Target, Protein yippee-like from Trypanozoon: MVQRIRVLHCGVDSYGCGHCGAYFCDKSDVISRNFNGKFGKAYLVSRCFNFYFGPAEEKELMTGKHIVRDAFCSNCDSYFGWTYDFAYEDKERYKVSRFVVERQLLQAIAAGPAAGS

Starting antibody Fv, numbered sequentially along each chain: VH: EVQLQQSGAELVKPGASVKLSCTASGFTSSILSIHWVKQRPEKGLEWIGRIRREDGNTKYDPKFQDKATITADTSSNTAYLQLSSLTSEDTAVYYCAGTDKYALAYWGQGTTLTVSS VL: DIQMTQSPASLSASVGETVTITCRASGNIGYYFAWYQQKQGKSPQLLVYNVNNLADGVPSRFSGSGSGTQYSLKINSLQPEDFGSYYCQHDYNGYYTFGGGTKLEIK

Predicted structure:
Amino acid sequence: MVQRIRVLHCGVDSYGCGHCGAYFCDKSDVISRNFNGKFGKAYLVSRCFNFYFGPAEEKELMTGKHIVRDAFCSNCDSYFGWTYDFAYEDKERYKVSRFVVERQLLQAIAAGPAAGS
Amino acid sequence: EVQLQQSGAELVKPGASVKLSCTASGFTSSILSIHWVKQRPEKGLEWIGRIRREDGNTKYDPKFQDKATITADTSSNTAYLQLSSLTSEDTAVYYCAGTDKYALAYWGQGTTLTVSS
Amino acid sequence: DIQMTQSPASLSASVGETVTITCRASGNIGYYFAWYQQKQGKSPQLLVYNVNNLADGVPSRFSGSGSGTQYSLKINSLQPEDFGSYYCQHDYNGYYTFGGGTKLEIK
């Protein structure tokens, strides 16, 4: 059994879980803002922290068949997006191992203010 | 079709401990966490806590922090609820329930625990 | 620590009527809110998740609504099989809280 380590953000503008505020990714990790999820606008990001995956599922998306896993906040279990394990269409393979995060399920985390600033 | 099968009724004496079980079958990969819920006839439903399937992480309602221990055996798809230092206040029906990713979508049949001298 | 007050505690109505059950929280609880039905002698069953989404197999006469501190379950055209108890539930940072319940009796 592997104990999960919570990653803390390091003073940059970022996105975290909309439910509990756990850090997910830096705003600079956003690759594309031209995705859509179940809840509107979604972002393709290069990496995430403080998450775990659900089961792999084969899905027929607008861009073809993919194998995906839903992503959940490791602090509060809230769904926030998914990852691509596999894309059957070659032109879609740039998404593999990257995350789609649903903007409405995030909150912005400001680069931490100093006390008395 | 996910099914949660709970262990049989228990009659125990005050001061003892008991361990209840909940075994999942069917499409069990859709279950993200197993939750335990207490129901006394006049008190409605009380959430005890949950164990996450992916890493065994637990959360408890503070009222049950020193009463309940939730464990799991992933190889048998079985979750356990251990209740210690039993009193008459622990007499209740105990349900296990599984989350899909939004809510408690799957419920076991309940286990009746009677704590009597 | 957010407290939930579910009302009414009991309710009697005739087949065909429309009823509303309400849960009120002591603070904002947002999107992570669900409703469950428990028929006599049976386990609870999920009715509504994420405020207003019906679980699979739930008739469209059920609907959920709400925001902020107040959430409601509405049952249009009440049927004999709808009697039983109803519970709201919210999820705060992964900690669940159920409302006190509403016993719905059909005349």
């Amino acid at each position: 059994m592997v104990q999960r380590i919570r990653v803390l953000h390091c003073g940059v503008d970022s996105y975290g879980c909309g439910h509990c505020g756990a850090y997910f990714c830096d705003k600079s990790d956003v690759i594309s803002r031209n995705f859509n999820g179940k809840f509107g606008k979604a972002y393709l990001v290069s990496r995430c922290f403080n998450f775990y995956f659900g089961p792999a599922e084969e899905k027929e998306l607008m861009t073809g068949k993919h194998i995906v896993r839903d992503a959940f906040c490791s602090n509060c279990d809230s769904y926030f997006g998914w990852t691509y394990d596999f894309a059957y269409e070659d032109k879609e393979r740039y998404k593999v191992s990257r995350f789609v995060v649903e903007r409405q399920l995030l909150q912005a985390i400001a680069a931490g203010p100093a006390a008395g600033s | 079709e996910v099914q949660l099968q709970q262990s049989g009724a228990e009659l125990v004496k005050p001061g003892a401990s008991v361990k209840l079980s909940c075994t999942a079958s069917g499409f069990t990969s859709s279950i993200l966490s197993i939750h335990w819920v207490k129901q006394r006839p006049e008190k409605g439903l009380e959430w005890i806590g949950r164990i996450r399937r992916e890493d065994g992480n637990t959360k408890y309602d503070p009222k049950f922090q020193d009463k309940a221990t939730i464990t799991a055996d992933t190889s048998s798809n079985t979750a356990y609820l251990q209740l210690s230092s039993l009193t008459s206040e622990d007499t209740a029906v105990y349900y296990c329930a599984g989350t899909d990713k939004y809510a408690l979508a799957y419920w076991g049949q309940g286990t009746t625990l009677t704590v009597s001298s | 620590d957010i407290q939930m007050t579910q009302s009414p505690a009991s309710l009697s109505a005739s087949v065909g009527e429309t009823v509303t059950i309400t849960c009120r929280a002591s603070g904002n609880i947002g999107y992570y809110f669900a409703w469950y039905q428990q028929k006599q002698g049976k386990s609870p069953q999920l009715l509504v998740y994420n405020v207003n989404n019906l679980a699979d197999g739930v008739p469209s006469r059920f609907s959920g609504s709400g925001s902020g501190t107040q959430y409601s379950l509405k049952i249009n055209s009440l049927q004999p099989e709808d009697f039983g108890s109803y519970y709201c539930q919210h999820d705060y940072n992964g900690y669940y809280t159920f409302g006190g319940g509403t016993k719905l009796e059909i005349k």

All structures and binding effects here are computed predictions, however plausible, and none has been measured.

## Design 1: CDR-L1

Light-chain Tyr31Ile is computed to be strongly favorable. The tyrosine only grazes target Phe39, while the isoleucine grazes target Leu105, and neighboring light-chain Tyr32 stops packing against target Ser78. A compact hydrophobic side chain may suit these nonpolar surroundings, but such slight contacts do not explain so large a gain. This design becomes the template.

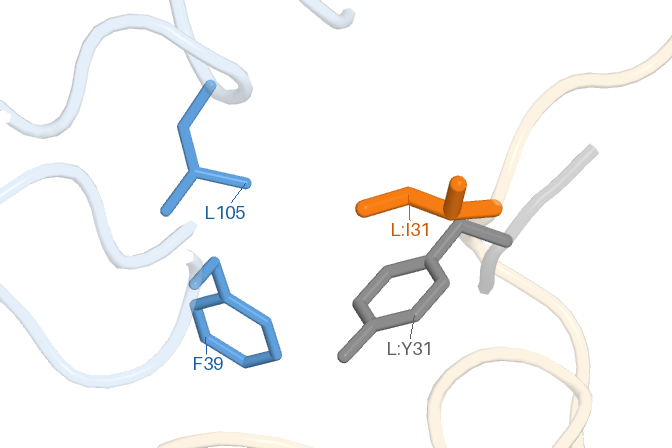
Light-chain Tyr31Ile near target Phe39 and Leu105, with the old side chain gray, the new one orange and target residues blue. Throughout, dashed lines are the polar contacts of just the one model drawn; the text follows the consensus of the predictions, so the two can differ.

## Design 2: CDR-H3, L2 and L3

Heavy-chain Thr99Lys and Tyr102Phe, with light-chain Asn53Asp and Asn93Val, are together computed to be favorable. Asp53 turns a glancing contact with target Lys38 into a salt bridge. Phe102 packs against target Lys38, Phe39 and Tyr79, where the tyrosine packed only against Tyr79, and light-chain Ile31 now also rests on Phe39.

Val93 keeps the backbone hydrogen bond to target His19 and the packing on Cys20, adding packing on His19. Lys99 just reaches target Asp77. Charge pairing and fuller packing could both help, though no single mutation can be credited. All four pass into the template.

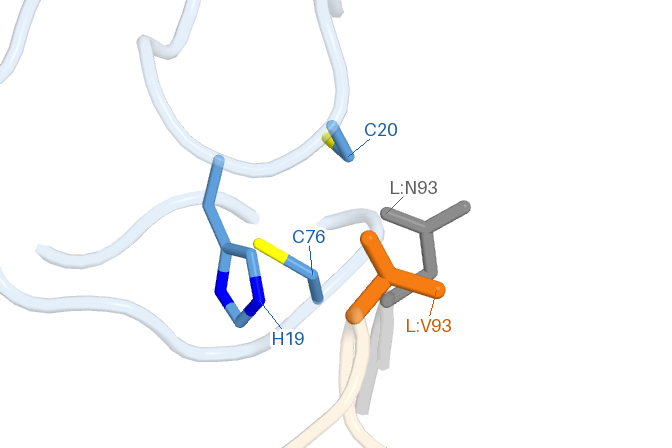
Light-chain Asn93Val with target His19, Cys20 and Cys76.

## Design 3: CDR-H2

Heavy-chain Arg52Ser is computed to be unfavorable. The arginine packs against target Tyr52 and Ser74, hydrogen-bonds to the Ser74 backbone and forms a salt bridge with Asp77. Serine, short and uncharged, does none of this. Heavy-chain Lys99 gains a hydrogen bond to the Asp77 backbone, apparently too little to compensate. The template keeps Arg52.

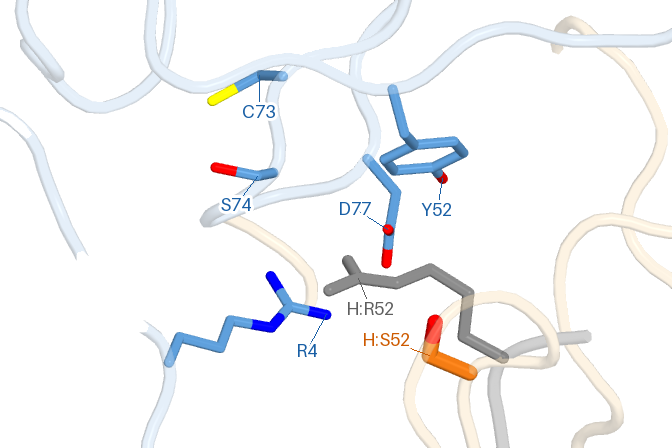
Heavy-chain Arg52Ser with target Arg4, Tyr52, Cys73, Ser74 and Asp77.

## Design 4: CDR-L1

For light-chain Tyr32Asn, the computed effect is unfavorable. Asparagine still packs on target His19 and adds hydrogen bonds to His19 and Ser78, but light-chain Val93 loses its own packing on His19. The new polar contacts, which come at the cost of shedding water, may be worth less than the broad tyrosine ring. Tyr32 stays.

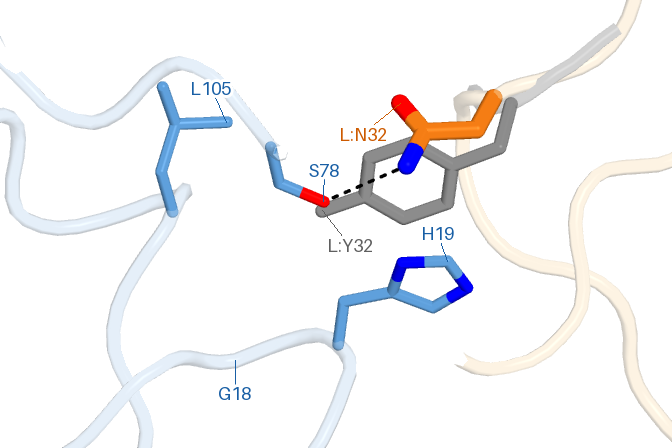
Light-chain Tyr32Asn beside target Gly18, His19, Ser78 and Leu105.

## Design 5: CDR-H1, L2 and L3

Combining heavy-chain Leu32Ile with light-chain Asn50Arg, Asp91Ser and Tyr92Arg is computed to be strongly unfavorable. Ile32 still packs on target Phe72, Ser91 keeps the backbone hydrogen bond to target His19, and Arg92 grazes His19 as the tyrosine did. Arg50 packs on target Phe39, which the asparagine only brushed, and light-chain Tyr32 gains contacts with target Ser78 and Tyr79.

However, target Lys38 loses both its salt bridge to light-chain Asp53 and its packing with heavy-chain Phe102, and light-chain Ile31 leaves Phe39. Added positive charge near Lys38 is one possible cause. The template is unchanged.

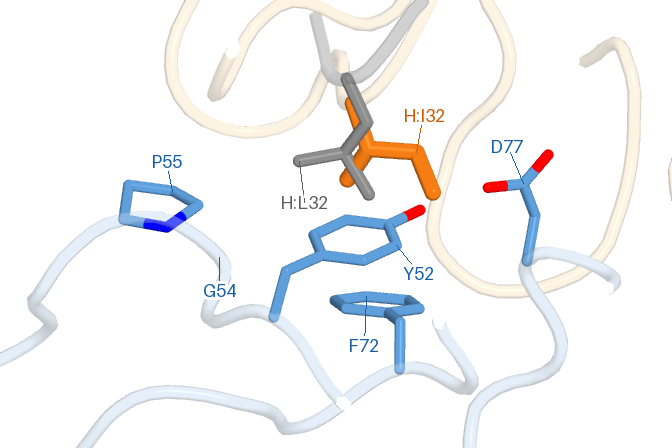
Heavy-chain Leu32Ile with target Tyr52, Gly54, Pro55, Phe72 and Asp77.

## Design 6: CDR-L3

Reverting one position, light-chain Val93Asn, is computed to be neutral. Packing on target His19 disappears, while the backbone hydrogen bond to His19 and the packing on Cys20 remain. Valine therefore seems unlikely to account for the gain in design 2, although it stays in the template.

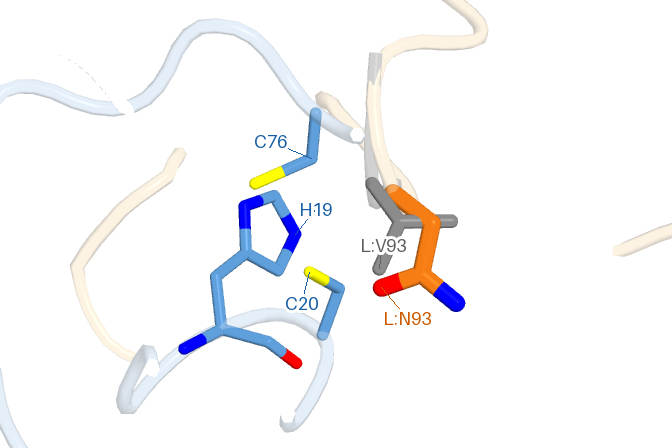
Light-chain Val93Asn beside target His19, Cys20 and Cys76.

## Design 7: CDR-H2, L1 and L3

Heavy-chain Arg50Phe and Arg52Lys, together with light-chain Tyr32Gly and Asp91Pro, are computed to be highly unfavorable. No reliable binding arrangement emerges, so the new contacts are unknown. In the template, both arginines pair with target Asp77, Tyr32 packs on target His19, and the Asp91 backbone hydrogen-bonds to His19. Disturbing both sites at once may be too much, and the set is dropped.

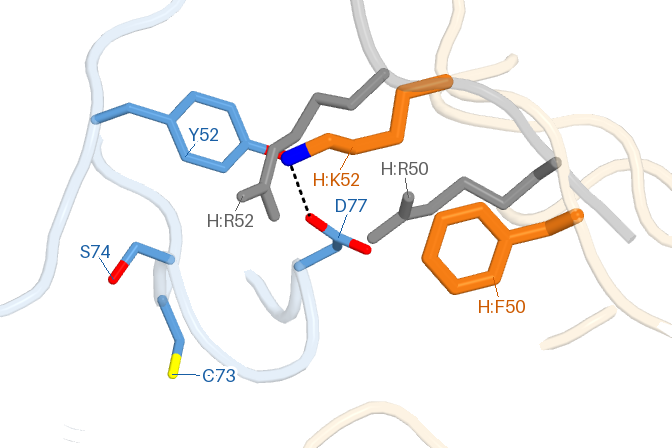
Heavy-chain Arg52Lys and Arg50Phe with target Tyr52, Cys73, Ser74 and Asp77.

## Design 8: CDR-H2

Heavy-chain Glu54Ser makes little computed difference. Glutamate packs against target Tyr52, which the shorter serine only skims, so this contact appears dispensable. The template retains Glu54.

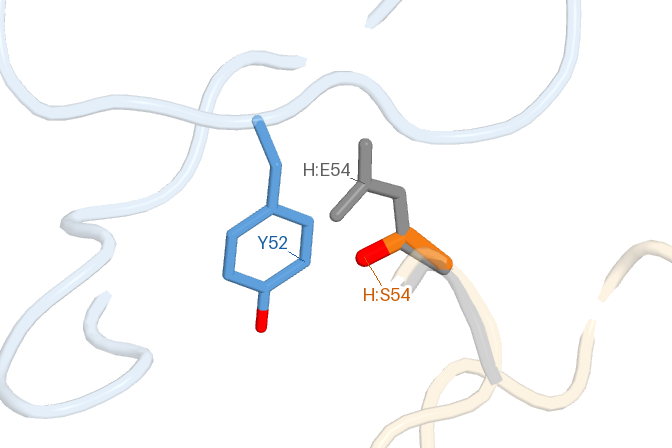
Heavy-chain Glu54Ser next to target Tyr52.

## Design 9: CDR-H3 and the light-chain loops

Restoring the starting residues through heavy-chain Phe102Tyr and light-chain Ile31Tyr, Asp53Asn and Val93Asn is computed to be unfavorable. Tyr102 packs on target Lys38, Phe39 and Tyr79 just as phenylalanine does, and Tyr31 keeps the contact with Phe39. Asn93 gives up packing on target His19, a loss tolerated in design 6.

The clearest change is that Asn53 loses the salt bridge to Lys38 and merely brushes Phe39. That may contribute, as may undoing the mutation from design 1. The template stands.

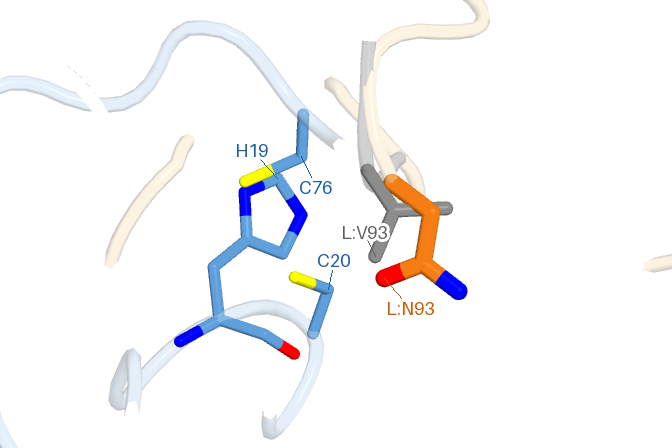
Light-chain Val93Asn with target His19, Cys20 and Cys76.

## Design 10: CDR-H1

The computed effect of heavy-chain Ser30Lys is neutral. Neither residue holds a steady contact with the target, so the added charge presumably has no partner. Ser30 is kept.

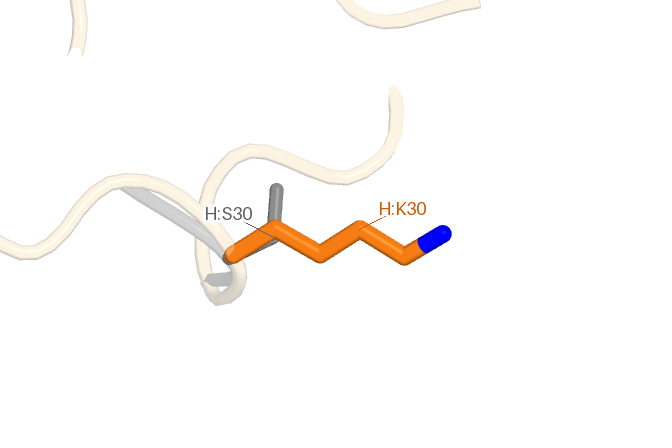
Heavy-chain Ser30Lys, with no target residue close enough to draw.

## Design 11: CDR-H3

On its own, heavy-chain Lys101Tyr is computed to be strongly unfavorable. Both side chains pack against target Asp70, Phe72 and Tyr79, but tyrosine replaces the salt bridge to Asp70 with a hydrogen bond. Heavy-chain Phe102 also loses its packing on target Lys38 and Tyr79, and light-chain Ile31 comes off target Phe39.

Lysine probably fits because its flexible stem lies along the aromatic rings while its charged tip meets the aspartate. That seems to outweigh its closeness to the like-charged target Lys59. The template keeps Lys101.

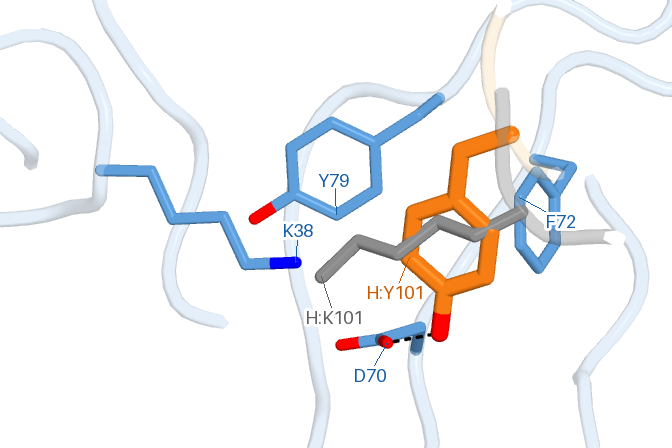
Heavy-chain Lys101Tyr among target Lys38, Asp70, Phe72 and Tyr79.

## Design 12: CDR-H1, H2 and L3

A design carrying heavy-chain Leu32Met and Arg50Leu plus light-chain Tyr92Lys and Gly94His is computed to be very unfavorable. Met32 preserves the packing on target Phe72, but Leu50 loses the salt bridge to target Asp77, even as heavy-chain Lys59 forms one.

Lys92 and His94 lose their predecessors' faint contacts around target His19, and light-chain Val93 loses its backbone hydrogen bond to that residue. The damage could come from either site, and none of these mutations is kept.

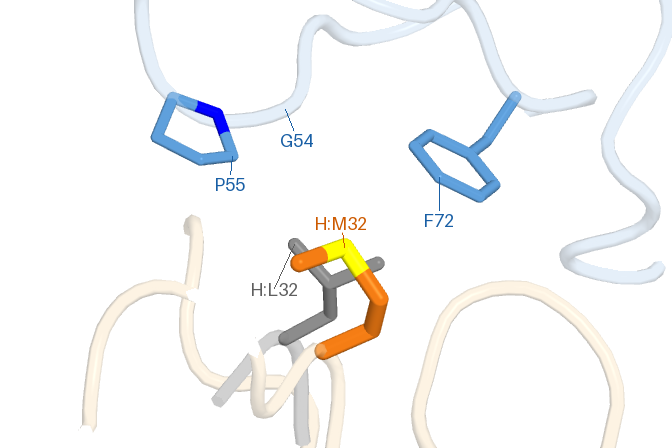
Heavy-chain Leu32Met near target Gly54, Pro55 and Phe72.

## Design 13: CDR-H1

Heavy-chain Ser33Ala is computed to leave binding essentially unchanged. Neither small side chain steadily touches the target, and the hydroxyl appears unnecessary. Ser33 remains in the template.

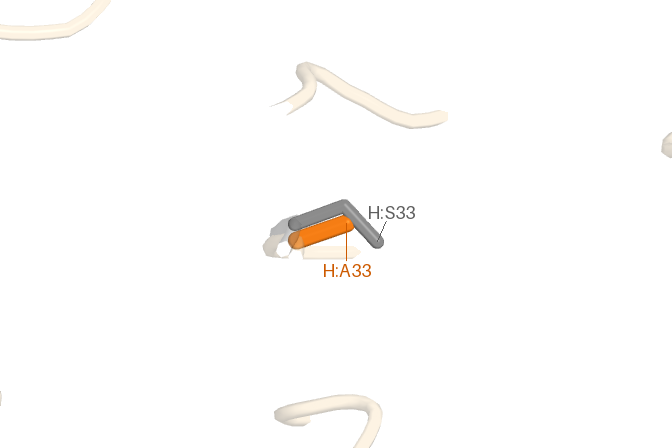
Heavy-chain Ser33Ala, with no target residue within drawing range.

## Design 14: CDR-L3

With light-chain Val93Thr, the computed result is again neutral. Threonine, similar in shape to valine, keeps the packing on target His19 and Cys20 and the backbone hydrogen bond to His19. Since asparagine also serves, the backbone probably matters more here than side-chain polarity. Val93 stays.

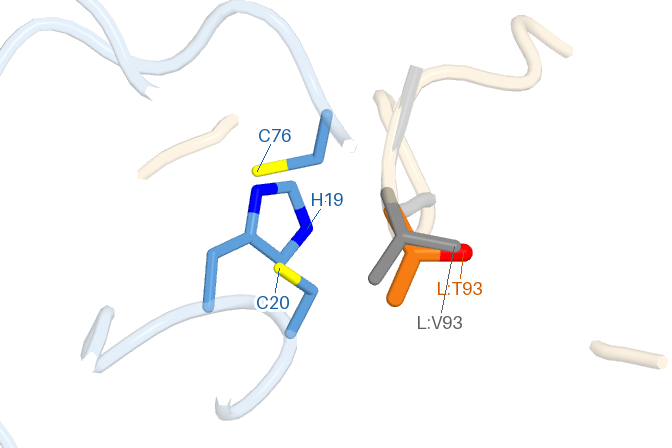
Light-chain Val93Thr beside target His19, Cys20 and Cys76.

## Design 15: CDR-H1, L1 and L3

Heavy-chain Ser29Thr and Leu32Thr, paired with light-chain Tyr32Phe and Tyr92Trp, are computed to be strongly unfavorable. Thr29 still grazes target Pro55, Thr32 still packs on target Phe72, and Trp92 remains marginal at target His19. Phe32, however, packs on target Ser78 instead of His19, and light-chain Val93 also stops packing on His19. A looser hold on this histidine may contribute, but the contacts do not fully explain the size of the loss. The template is retained.

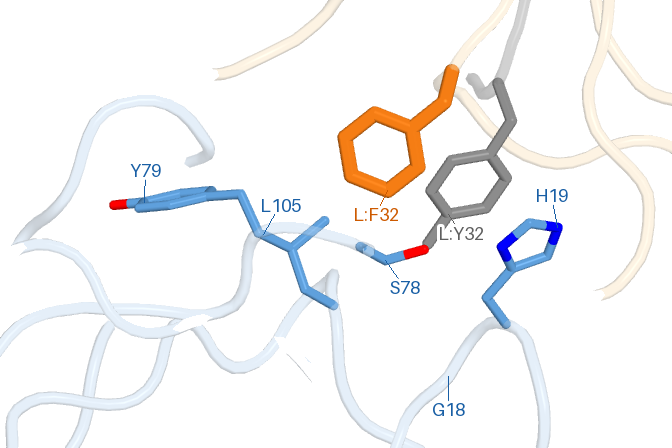
Light-chain Tyr32Phe with target Gly18, His19, Ser78, Tyr79 and Leu105.

## Design 16: CDR-L1

Light-chain Tyr32Val is computed to be unfavorable. Valine still packs on target His19, so no lost contact accounts for the result. As with asparagine, a smaller side chain may simply cover the histidine less well. The template keeps its tyrosine.

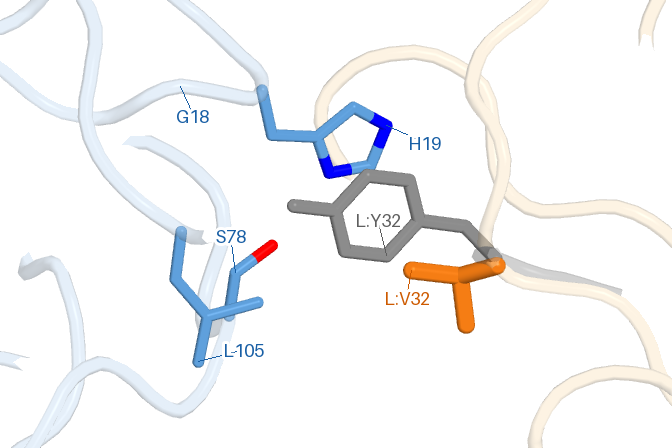
Light-chain Tyr32Val near target Gly18, His19, Ser78 and Leu105.

## Design 17: The heavy-chain loops and CDR-L1

Together, heavy-chain Ser29Tyr, Lys59Leu and Lys99Asn and light-chain Tyr32Phe are computed to be strongly unfavorable. Tyr29 packs on target Pro55, which serine only grazed. Leu59 loses the hydrogen bond to the backbone of target Asn75, and Asn99 loses the faint contact with target Asp77.

Phe32 again trades target His19 for Ser78, and light-chain Val93 again loses its His19 packing. This recurrence hints that the tyrosine hydroxyl helps position the ring, although phenylalanine is never tested alone. The mutations are not adopted.

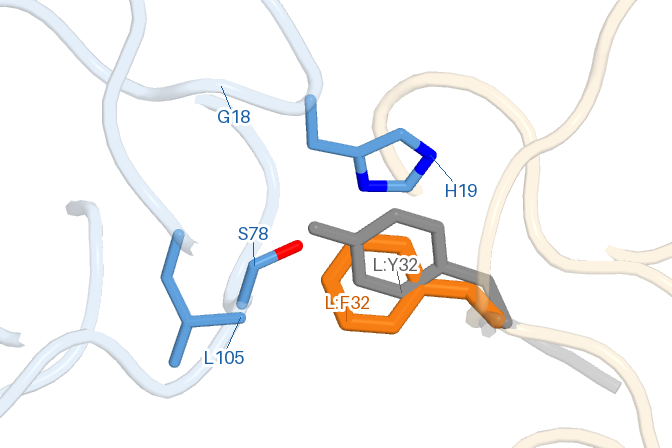
Light-chain Tyr32Phe with target Gly18, His19, Ser78 and Leu105.

## What the target favors

The best design overall is design 2, with heavy-chain Thr99Lys and Tyr102Phe and light-chain Tyr31Ile, Asn53Asp and Asn93Val. It is computed to be far more favorable than the start, and its interface is predicted with confidence.

Final sequence: VH: EVQLQQSGAELVKPGASVKLSCTASGFTSSILSIHWVKQRPEKGLEWIGRIRREDGNTKYDPKFQDKATITADTSSNTAYLQLSSLTSEDTAVYYCAGKDKFALAYWGQGTTLTVSS VL: DIQMTQSPASLSASVGETVTITCRASGNIGIYFAWYQQKQGKSPQLLVYNVNDLADGVPSRFSGSGSGTQYSLKINSLQPEDFGSYYCQHDYVGYYTFGGGTKLEIK

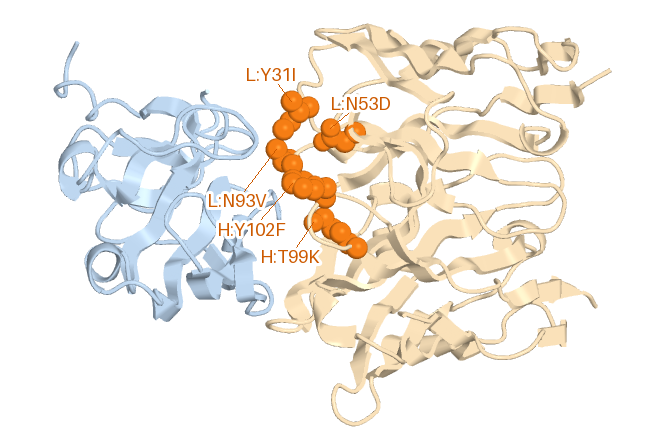
The whole final complex, with the target pale blue, the binder pale orange and side chains that differ from the start as orange spheres.

The predictions favor long, positively charged side chains facing the target's aspartates: heavy-chain Lys101 at Asp70 and Arg52 at Asp77, each supported by a single mutation. Heavy-chain Arg50 and Lys59 also engage the target's Asn75 to Asp77 loop, though they are changed only in combinations.

Around target Lys38, Phe39 and Tyr79, the favored arrangement is isoleucine at light-chain 31, an aromatic ring at heavy-chain 102 and, less certainly, aspartate at light-chain 53. Heavy-chain Leu32 covers target Phe72. At target His19, the predictions prefer tyrosine at light-chain 32, alongside backbone hydrogen bonds from light-chain 91 and 93.

Heavy-chain 30, 33 and 54 and light-chain 93 tolerate the substitutions tried. The predictions argue against neutralizing heavy-chain Arg52 or Lys101, against shrinking light-chain Tyr32 and, more tentatively, against placing positive charge near target Lys38.